The surface this antibody covers is a stretch of β-strands, bordered by loops and the edge of a helix, where nonpolar side chains sit among polar and charged ones. It belongs to a 3-hydroxyacyl-ACP dehydratase from Elusimicrobiaceae, and our sequence may be just one domain of that protein.

Here is the target: MSLETALKNCFTGRRENRFLYLIPPGFPAFEGHFPGNPLLPAVCQTGLCADALSRQEGKPLEISAVARAKFMRPVLPGAQVQITLTPRPDGKTLCELADPISGQKFSQIIVQVKERV

And here is the starting Fv: VH: QVQLQESGPGLVAPSQSLSITCTVSGFSLTDNAVNWVRQPPGKGLEWLGMINPVGVTYYNSALKSRLSISKDNSKSQVFLKMNSLHTDDTARYYCARQDYSSMAYWGQGTTLTVSS VL: DIVLTQSPASLSASVGETVTITCRASGNVRNQLAWYQQKQGKSPQLLVYYYNKLADGVPSRFSGSGSGTQYSLKINSLQPEDFGSYYCQHSLNFPRTFGGGTKLEIK

Numbering runs sequentially along each chain, and antibody residues carry the label VH or VL. Every structure and outcome we will see is computed, and none has been tested at the bench.

At the outset, VH CDR-H1 and CDR-H2 cover the target from Asn9 to Arg15, while CDR-H3 lies against Leu20, Gln80, Pro100 and Ile101. VL reaches the target's Leu22, Pro25, Pro77, Gly78, Ile101 and Ser102. We build each design on the best so far, the incumbent, and compare the two.

## Design 1: VH 53, 56 and 100

We begin with VH Pro53→His, Val56→His and Tyr100→Phe, and the design ranks far lower. In the incumbent, VH Pro53 rests on the target's Phe11 and Thr12, VH Val56 on Asn9, and VH Tyr100 on Leu20, Pro100 and Ile101. The variant has no reliable placement, so we cannot apportion the blame.

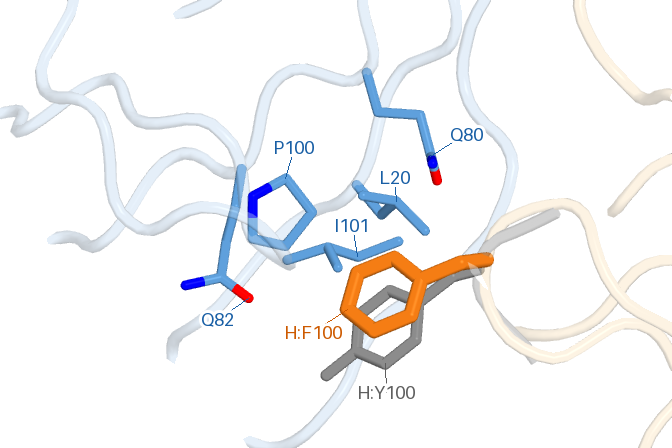
VH Tyr100→Phe, overlaid on the earlier pose near target Leu20, Gln80, Pro100 and Ile101, with the old side chain gray, the new one orange and target residues blue. The close-ups each come from a single predicted structure, whose polar contacts are dashed; the description keeps to bonds found in a majority of the models.

## Design 2: VH 53 and 54, VL 93

VH Pro53→Arg, VH Val54→Ile and VL Asn93→Thr together give a large predicted loss. The original residues touch the target's Phe11 and Thr12, Asn9, and Pro25, respectively. A long, charged arginine may be a poor substitute for a compact proline, but the pose is uncertain and no mutation is isolated.

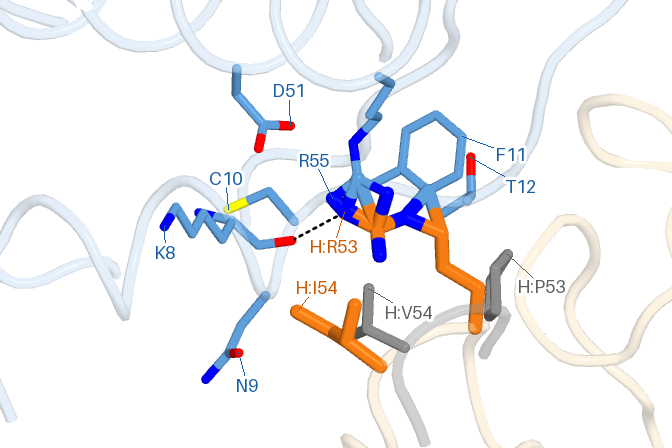
VH Pro53→Arg and Val54→Ile, with target Lys8, Asn9, Phe11, Thr12 and Arg55.

## Design 3: VH 100

VH Tyr100→Gly, on its own, ranks far lower. Glycine removes the whole ring that lies against the target's Leu20, Pro100 and Ile101, and no dependable binding mode remains. We can infer that covering this nonpolar patch helps anchor the antibody.

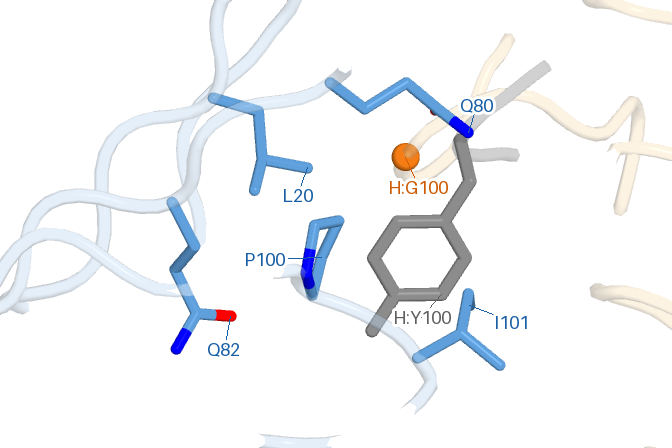
VH Tyr100→Gly, with target Leu20, Gln80, Pro100 and Ile101.

## Design 4: VH 56

With VH Val56→Thr, the predicted loss is large. Threonine has nearly valine's shape, with a hydroxyl replacing a methyl, yet the complex can no longer be placed with confidence. The position may need a nonpolar side chain, although valine's contact with the target's Asn9 hardly explains so steep a fall.

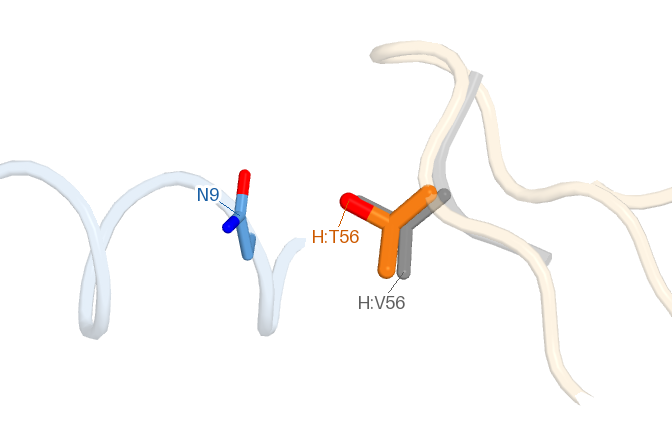
VH Val56→Thr beside target Asn9.

## Design 5: VH 53, VL 53 and 96

Next come VH Pro53→Ser, VL Lys53→Tyr and VL Arg96→Lys, which rank far lower. In the incumbent, VL Lys53 leans on the target's Ile101 and VL Arg96 grazes Leu22; the variant's pose is unresolved. Every replacement of VH Pro53 so far accompanies a loss, but always alongside other mutations.

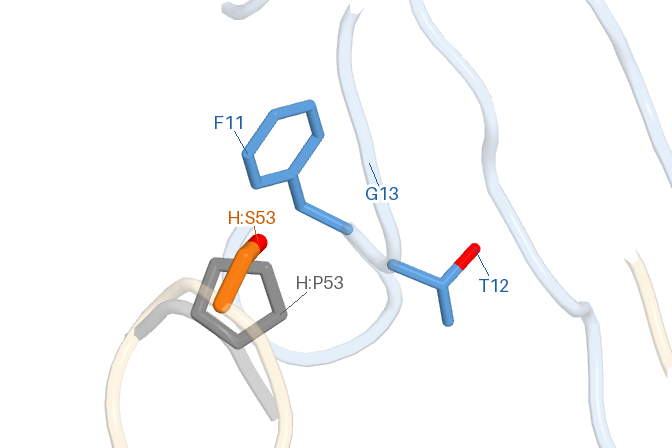
VH Pro53→Ser, overlaid on the earlier pose, with target Phe11, Thr12 and Gly13.

## Design 6: VH 101

VH Ser101→Gly ranks lower. Serine hydrogen-bonds to the target's Gln80, which glycine only brushes. Gln80 finds new hydrogen-bond partners in the VH Tyr100 backbone and VL Gln32, but these apparently fail to make up for the missing side chain. The starting design remains the incumbent.

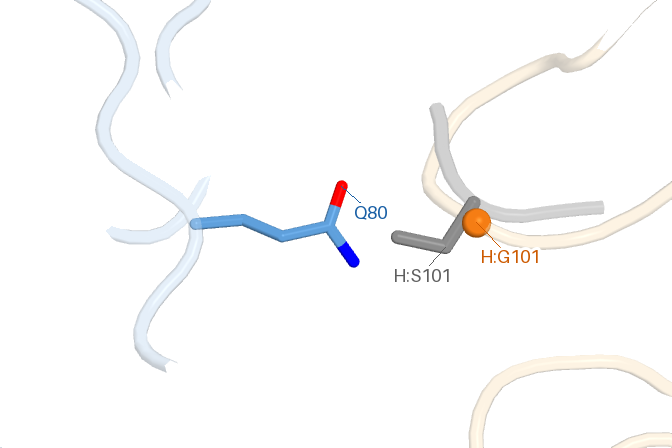
VH Ser101→Gly beside target Gln80.

## Design 7: VH 32, VL 32 and 93

Combining VH Asn32→Tyr, VL Gln32→Arg and VL Asn93→Asp gives a predicted gain. At VH 32, a hydrogen bond to the target's Arg15 gives way to ring packing, a natural match for arginine's flat, charged end. VL 32 gives up its hydrogen bond to the Gly78 backbone and lightly touches target Gly78, Ala79, Gln80 and Asp99. VL 93 stays against Pro25.

Nearby, VH Asp31 leaves the target's Arg14 for a backbone hydrogen bond with Arg15, and VH Arg97 no longer sits close to Arg15's like charge. Any of this could contribute, so the mutations share the credit, and all three pass into the new incumbent.

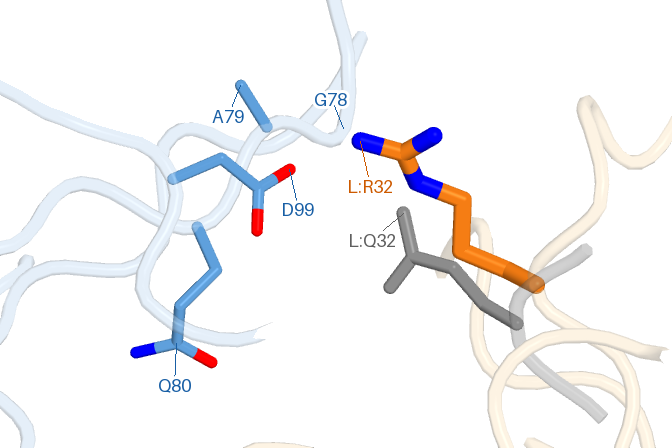
VL Gln32→Arg, with target Gly78, Ala79, Gln80 and Asp99.

## Design 8: VH 101

VH Ser101→Leu ranks higher. In this incumbent, serine makes only glancing contact with the target's Gln80, whereas leucine settles against both Gln80 and Leu22. VH Val54 also picks up contact with target Asn9. Since glycine lost ground here, filling the space looks like the useful property. We keep the leucine.

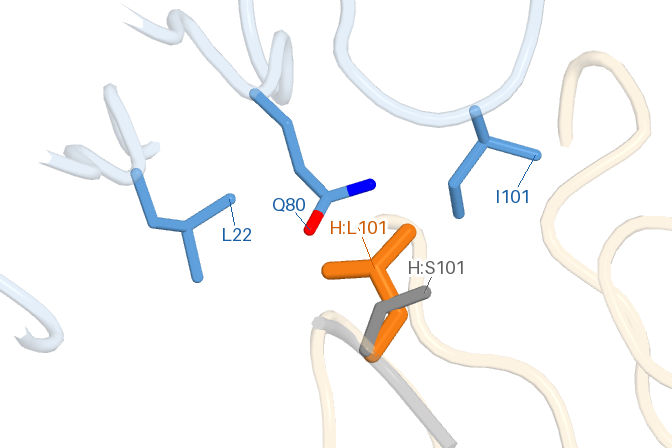
VH Ser101→Leu, with target Leu22, Gln80 and Ile101.

## Design 9: VH 54

For VH Val54→Glu, the result is a predicted loss. Valine sits against the target's Asn9 and Phe11; glutamate abandons them for Lys8, forming salt bridges with it and with Arg55. Charge pairs compete with water, and these probably repay less than the packing they replace.

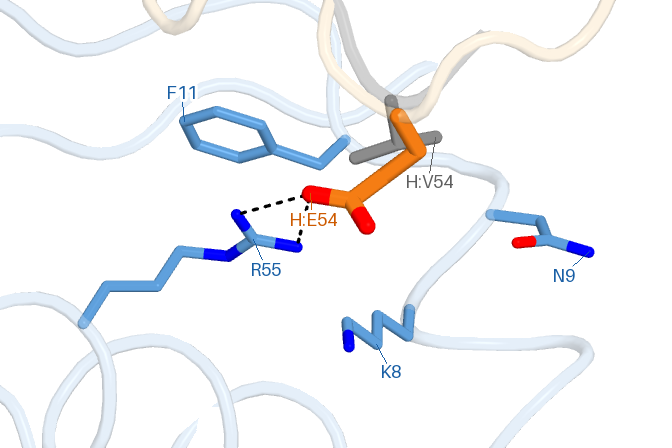
VH Val54→Glu, with target Lys8, Asn9, Phe11 and Arg55.

## Design 10: VH 102

VH Ser102→Arg ranks far lower. This serine has no persistent contact with the target, and the variant yields no trustworthy pose, so contacts offer no explanation. A bulky, charged residue might disturb the shape of CDR-H3.

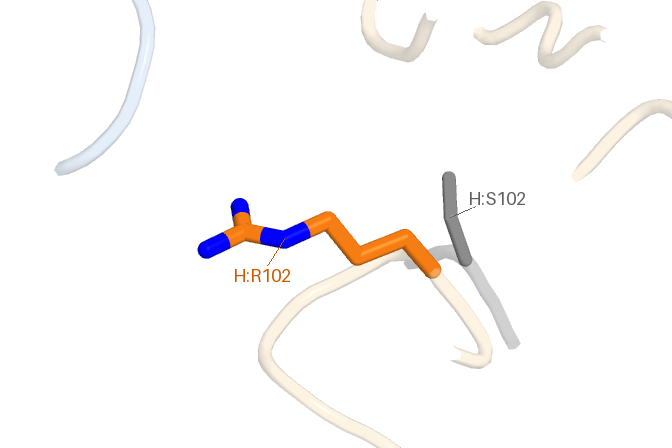
VH Ser102→Arg, with no target residue near enough to draw.

## Design 11: VL 96

Changing VL Arg96→Thr brings a predicted loss. Arginine just reaches the target's Leu22, and the shorter threonine has no lasting contact. That is little to lose, so arginine may also support the neighbouring antibody loops.

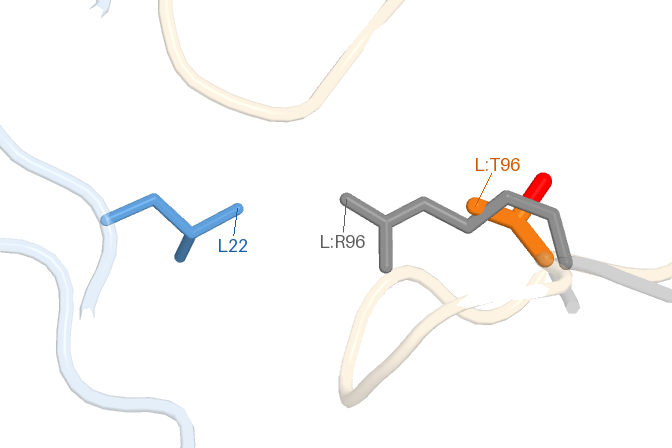
VL Arg96→Thr beside target Leu22.

## Design 12: VH 32

VH Tyr32→Phe ranks lower. Both rings lie against the target's Arg15, so the contacts do not distinguish them. The chemical difference is tyrosine's hydroxyl, which presumably makes a better neighbour for arginine and the surrounding water.

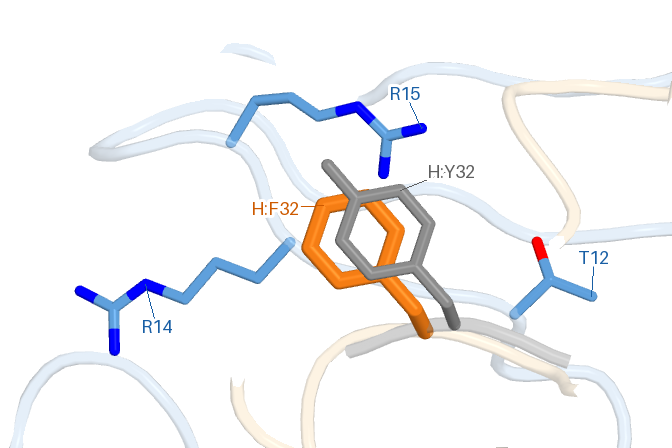
VH Tyr32→Phe, with target Thr12, Arg14 and Arg15.

## Design 13: VH 100

A predicted loss follows VH Tyr100→Val. Tyrosine now hydrogen-bonds to the target's Arg18 while covering Leu20, Gln80, Pro100 and Ile101. Valine retains only Gln80 and Ile101, and VL Tyr50 loses contact with target Ser102. Taken with the glycine result, this suggests the position needs a large side chain's reach.

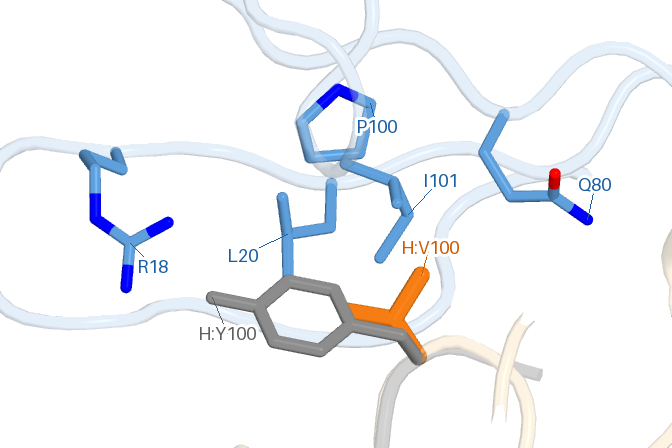
VH Tyr100→Val, with target Arg18, Leu20, Gln80, Pro100 and Ile101.

## Design 14: VH 56, VL 93 and 96

The combination of VH Val56→Thr, VL Asp93→Ser and VL Arg96→Ile ranks far lower. The original residues meet the target's Asn9, Pro25 and, faintly, Leu22; the variant cannot be positioned reliably. VH Val56→Thr already caused a large loss alone, so we learn little about the VL mutations.

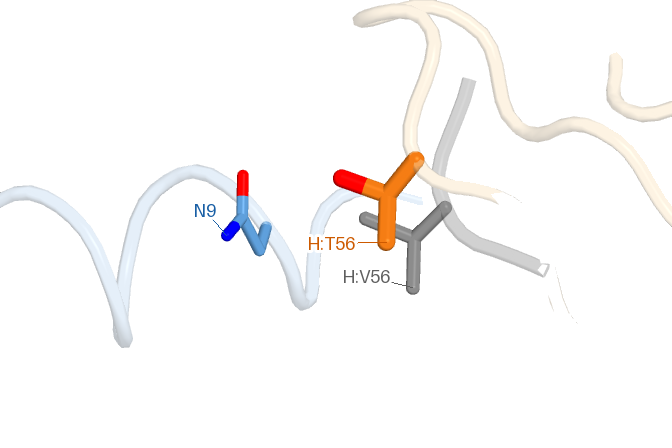
VH Val56→Thr next to target Asn9.

## Design 15: VL 30

VL Arg30→Gly ranks lower. In CDR-L1, this arginine lies along the target's Leu76 and hydrogen-bonds to the Pro77 backbone. Glycine keeps neither contact, which suggests that the long side chain helps secure this edge of the interface.

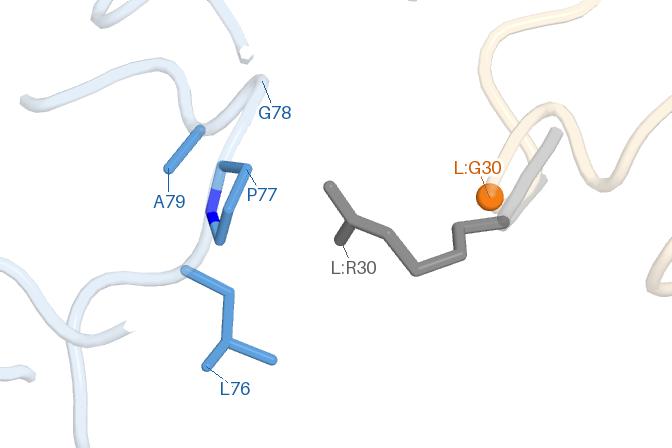
VL Arg30→Gly, with target Leu76, Pro77, Gly78 and Ala79.

## Design 16: VL 30

With VL Arg30→Leu we get a large predicted loss. Leucine only skims the target's Pro77, loses the contact with Leu76, and has no side-chain donor for the backbone carbonyl. The contacts do not tell us why it fares worse than glycine.

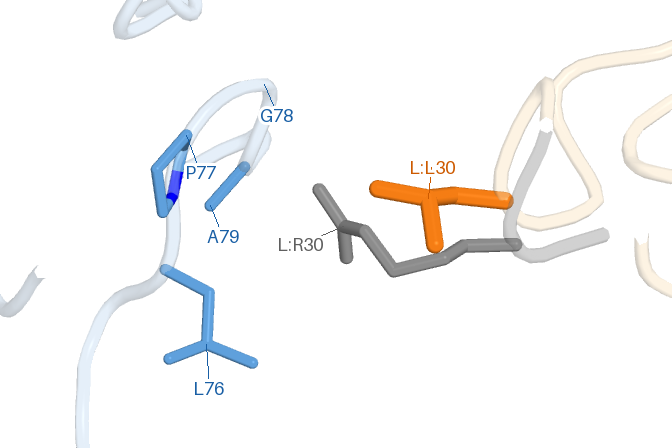
VL Arg30→Leu, with target Leu76, Pro77, Gly78 and Ala79.

## Design 17: VH 33

VH Ala33→Val ranks higher. Alanine makes no consistent contact, but valine's extra methyl groups reach the target's Thr12, and VH Asn52 regains a hydrogen bond to the target's Phe11 backbone. Valine seems to close a small gap, and this design becomes the incumbent.

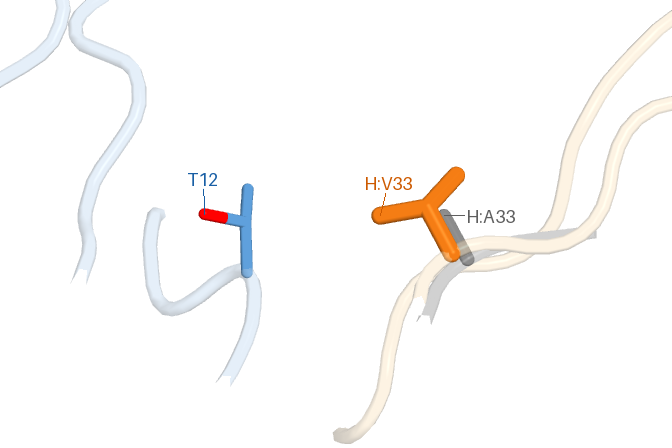
VH Ala33→Val beside target Thr12.

## Design 18: VL 30

VL Arg30→Glu gives a predicted loss. Glutamate cannot donate arginine's hydrogen bond to the target's Pro77 backbone and finds no stable contact of its own. VH Tyr100 also loses its bond to target Arg18. Glycine, leucine and glutamate all point toward the need for a long hydrogen-bond donor here.

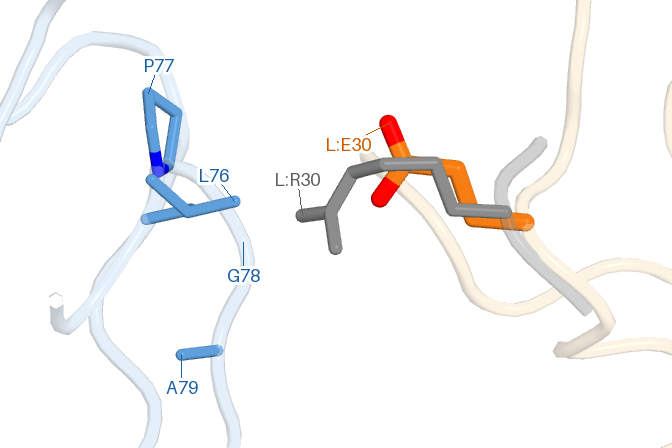
VL Arg30→Glu, with target Leu76, Pro77, Gly78 and Ala79.

## The resulting antibody

The overall best is design 17, carrying VH Asn32→Tyr, Ala33→Val and Ser101→Leu, with VL Gln32→Arg and Asn93→Asp. It ranks far higher than the start, and its interface is predicted with confidence.

Its sequence is: VH: QVQLQESGPGLVAPSQSLSITCTVSGFSLTDYVVNWVRQPPGKGLEWLGMINPVGVTYYNSALKSRLSISKDNSKSQVFLKMNSLHTDDTARYYCARQDYLSMAYWGQGTTLTVSS VL: DIVLTQSPASLSASVGETVTITCRASGNVRNRLAWYQQKQGKSPQLLVYYYNKLADGVPSRFSGSGSGTQYSLKINSLQPEDFGSYYCQHSLDFPRTFGGGTKLEIK

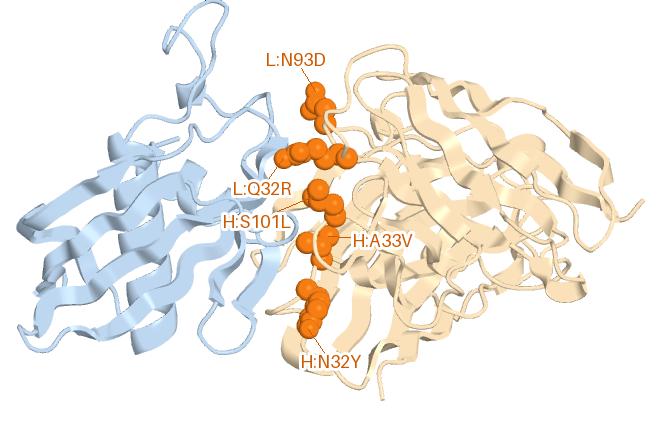
The whole final complex, with the target pale blue, the antibody pale orange, and side chains that differ from the start as orange spheres.

## What this target wants

The predictions favor a large aromatic at VH 100, where tyrosine covers the target's Leu20, Gln80, Pro100 and Ile101 and hydrogen-bonds to Arg18. Beside it, they favor leucine's bulk at VH 101, against Gln80. VH 32 does best with tyrosine, which in the final model both lies against and hydrogen-bonds to target Arg15.

Along the target's Asn9, Phe11 and Thr12, the preference is for compact, nonpolar side chains: valines at VH 33, 54 and 56. VH Pro53 fits that pattern, though it is never tested alone.

On the VL side, the predictions favor Arg30 for the target's Pro77 backbone and Arg96 near Leu22. VL Arg32 ends up in a salt bridge with target Asp99, although its separate contribution is unknown. VL Tyr49, Tyr50 and Lys53 surround target Ile101, while VL Asp93 and Phe94 meet Pro25 and Leu22.

Finally, the predictions argue against shrinking VH 100 or 101, putting threonine at VH 56 or arginine at VH 102, replacing VL Arg30, and trading the close packing at VH 54 for salt bridges.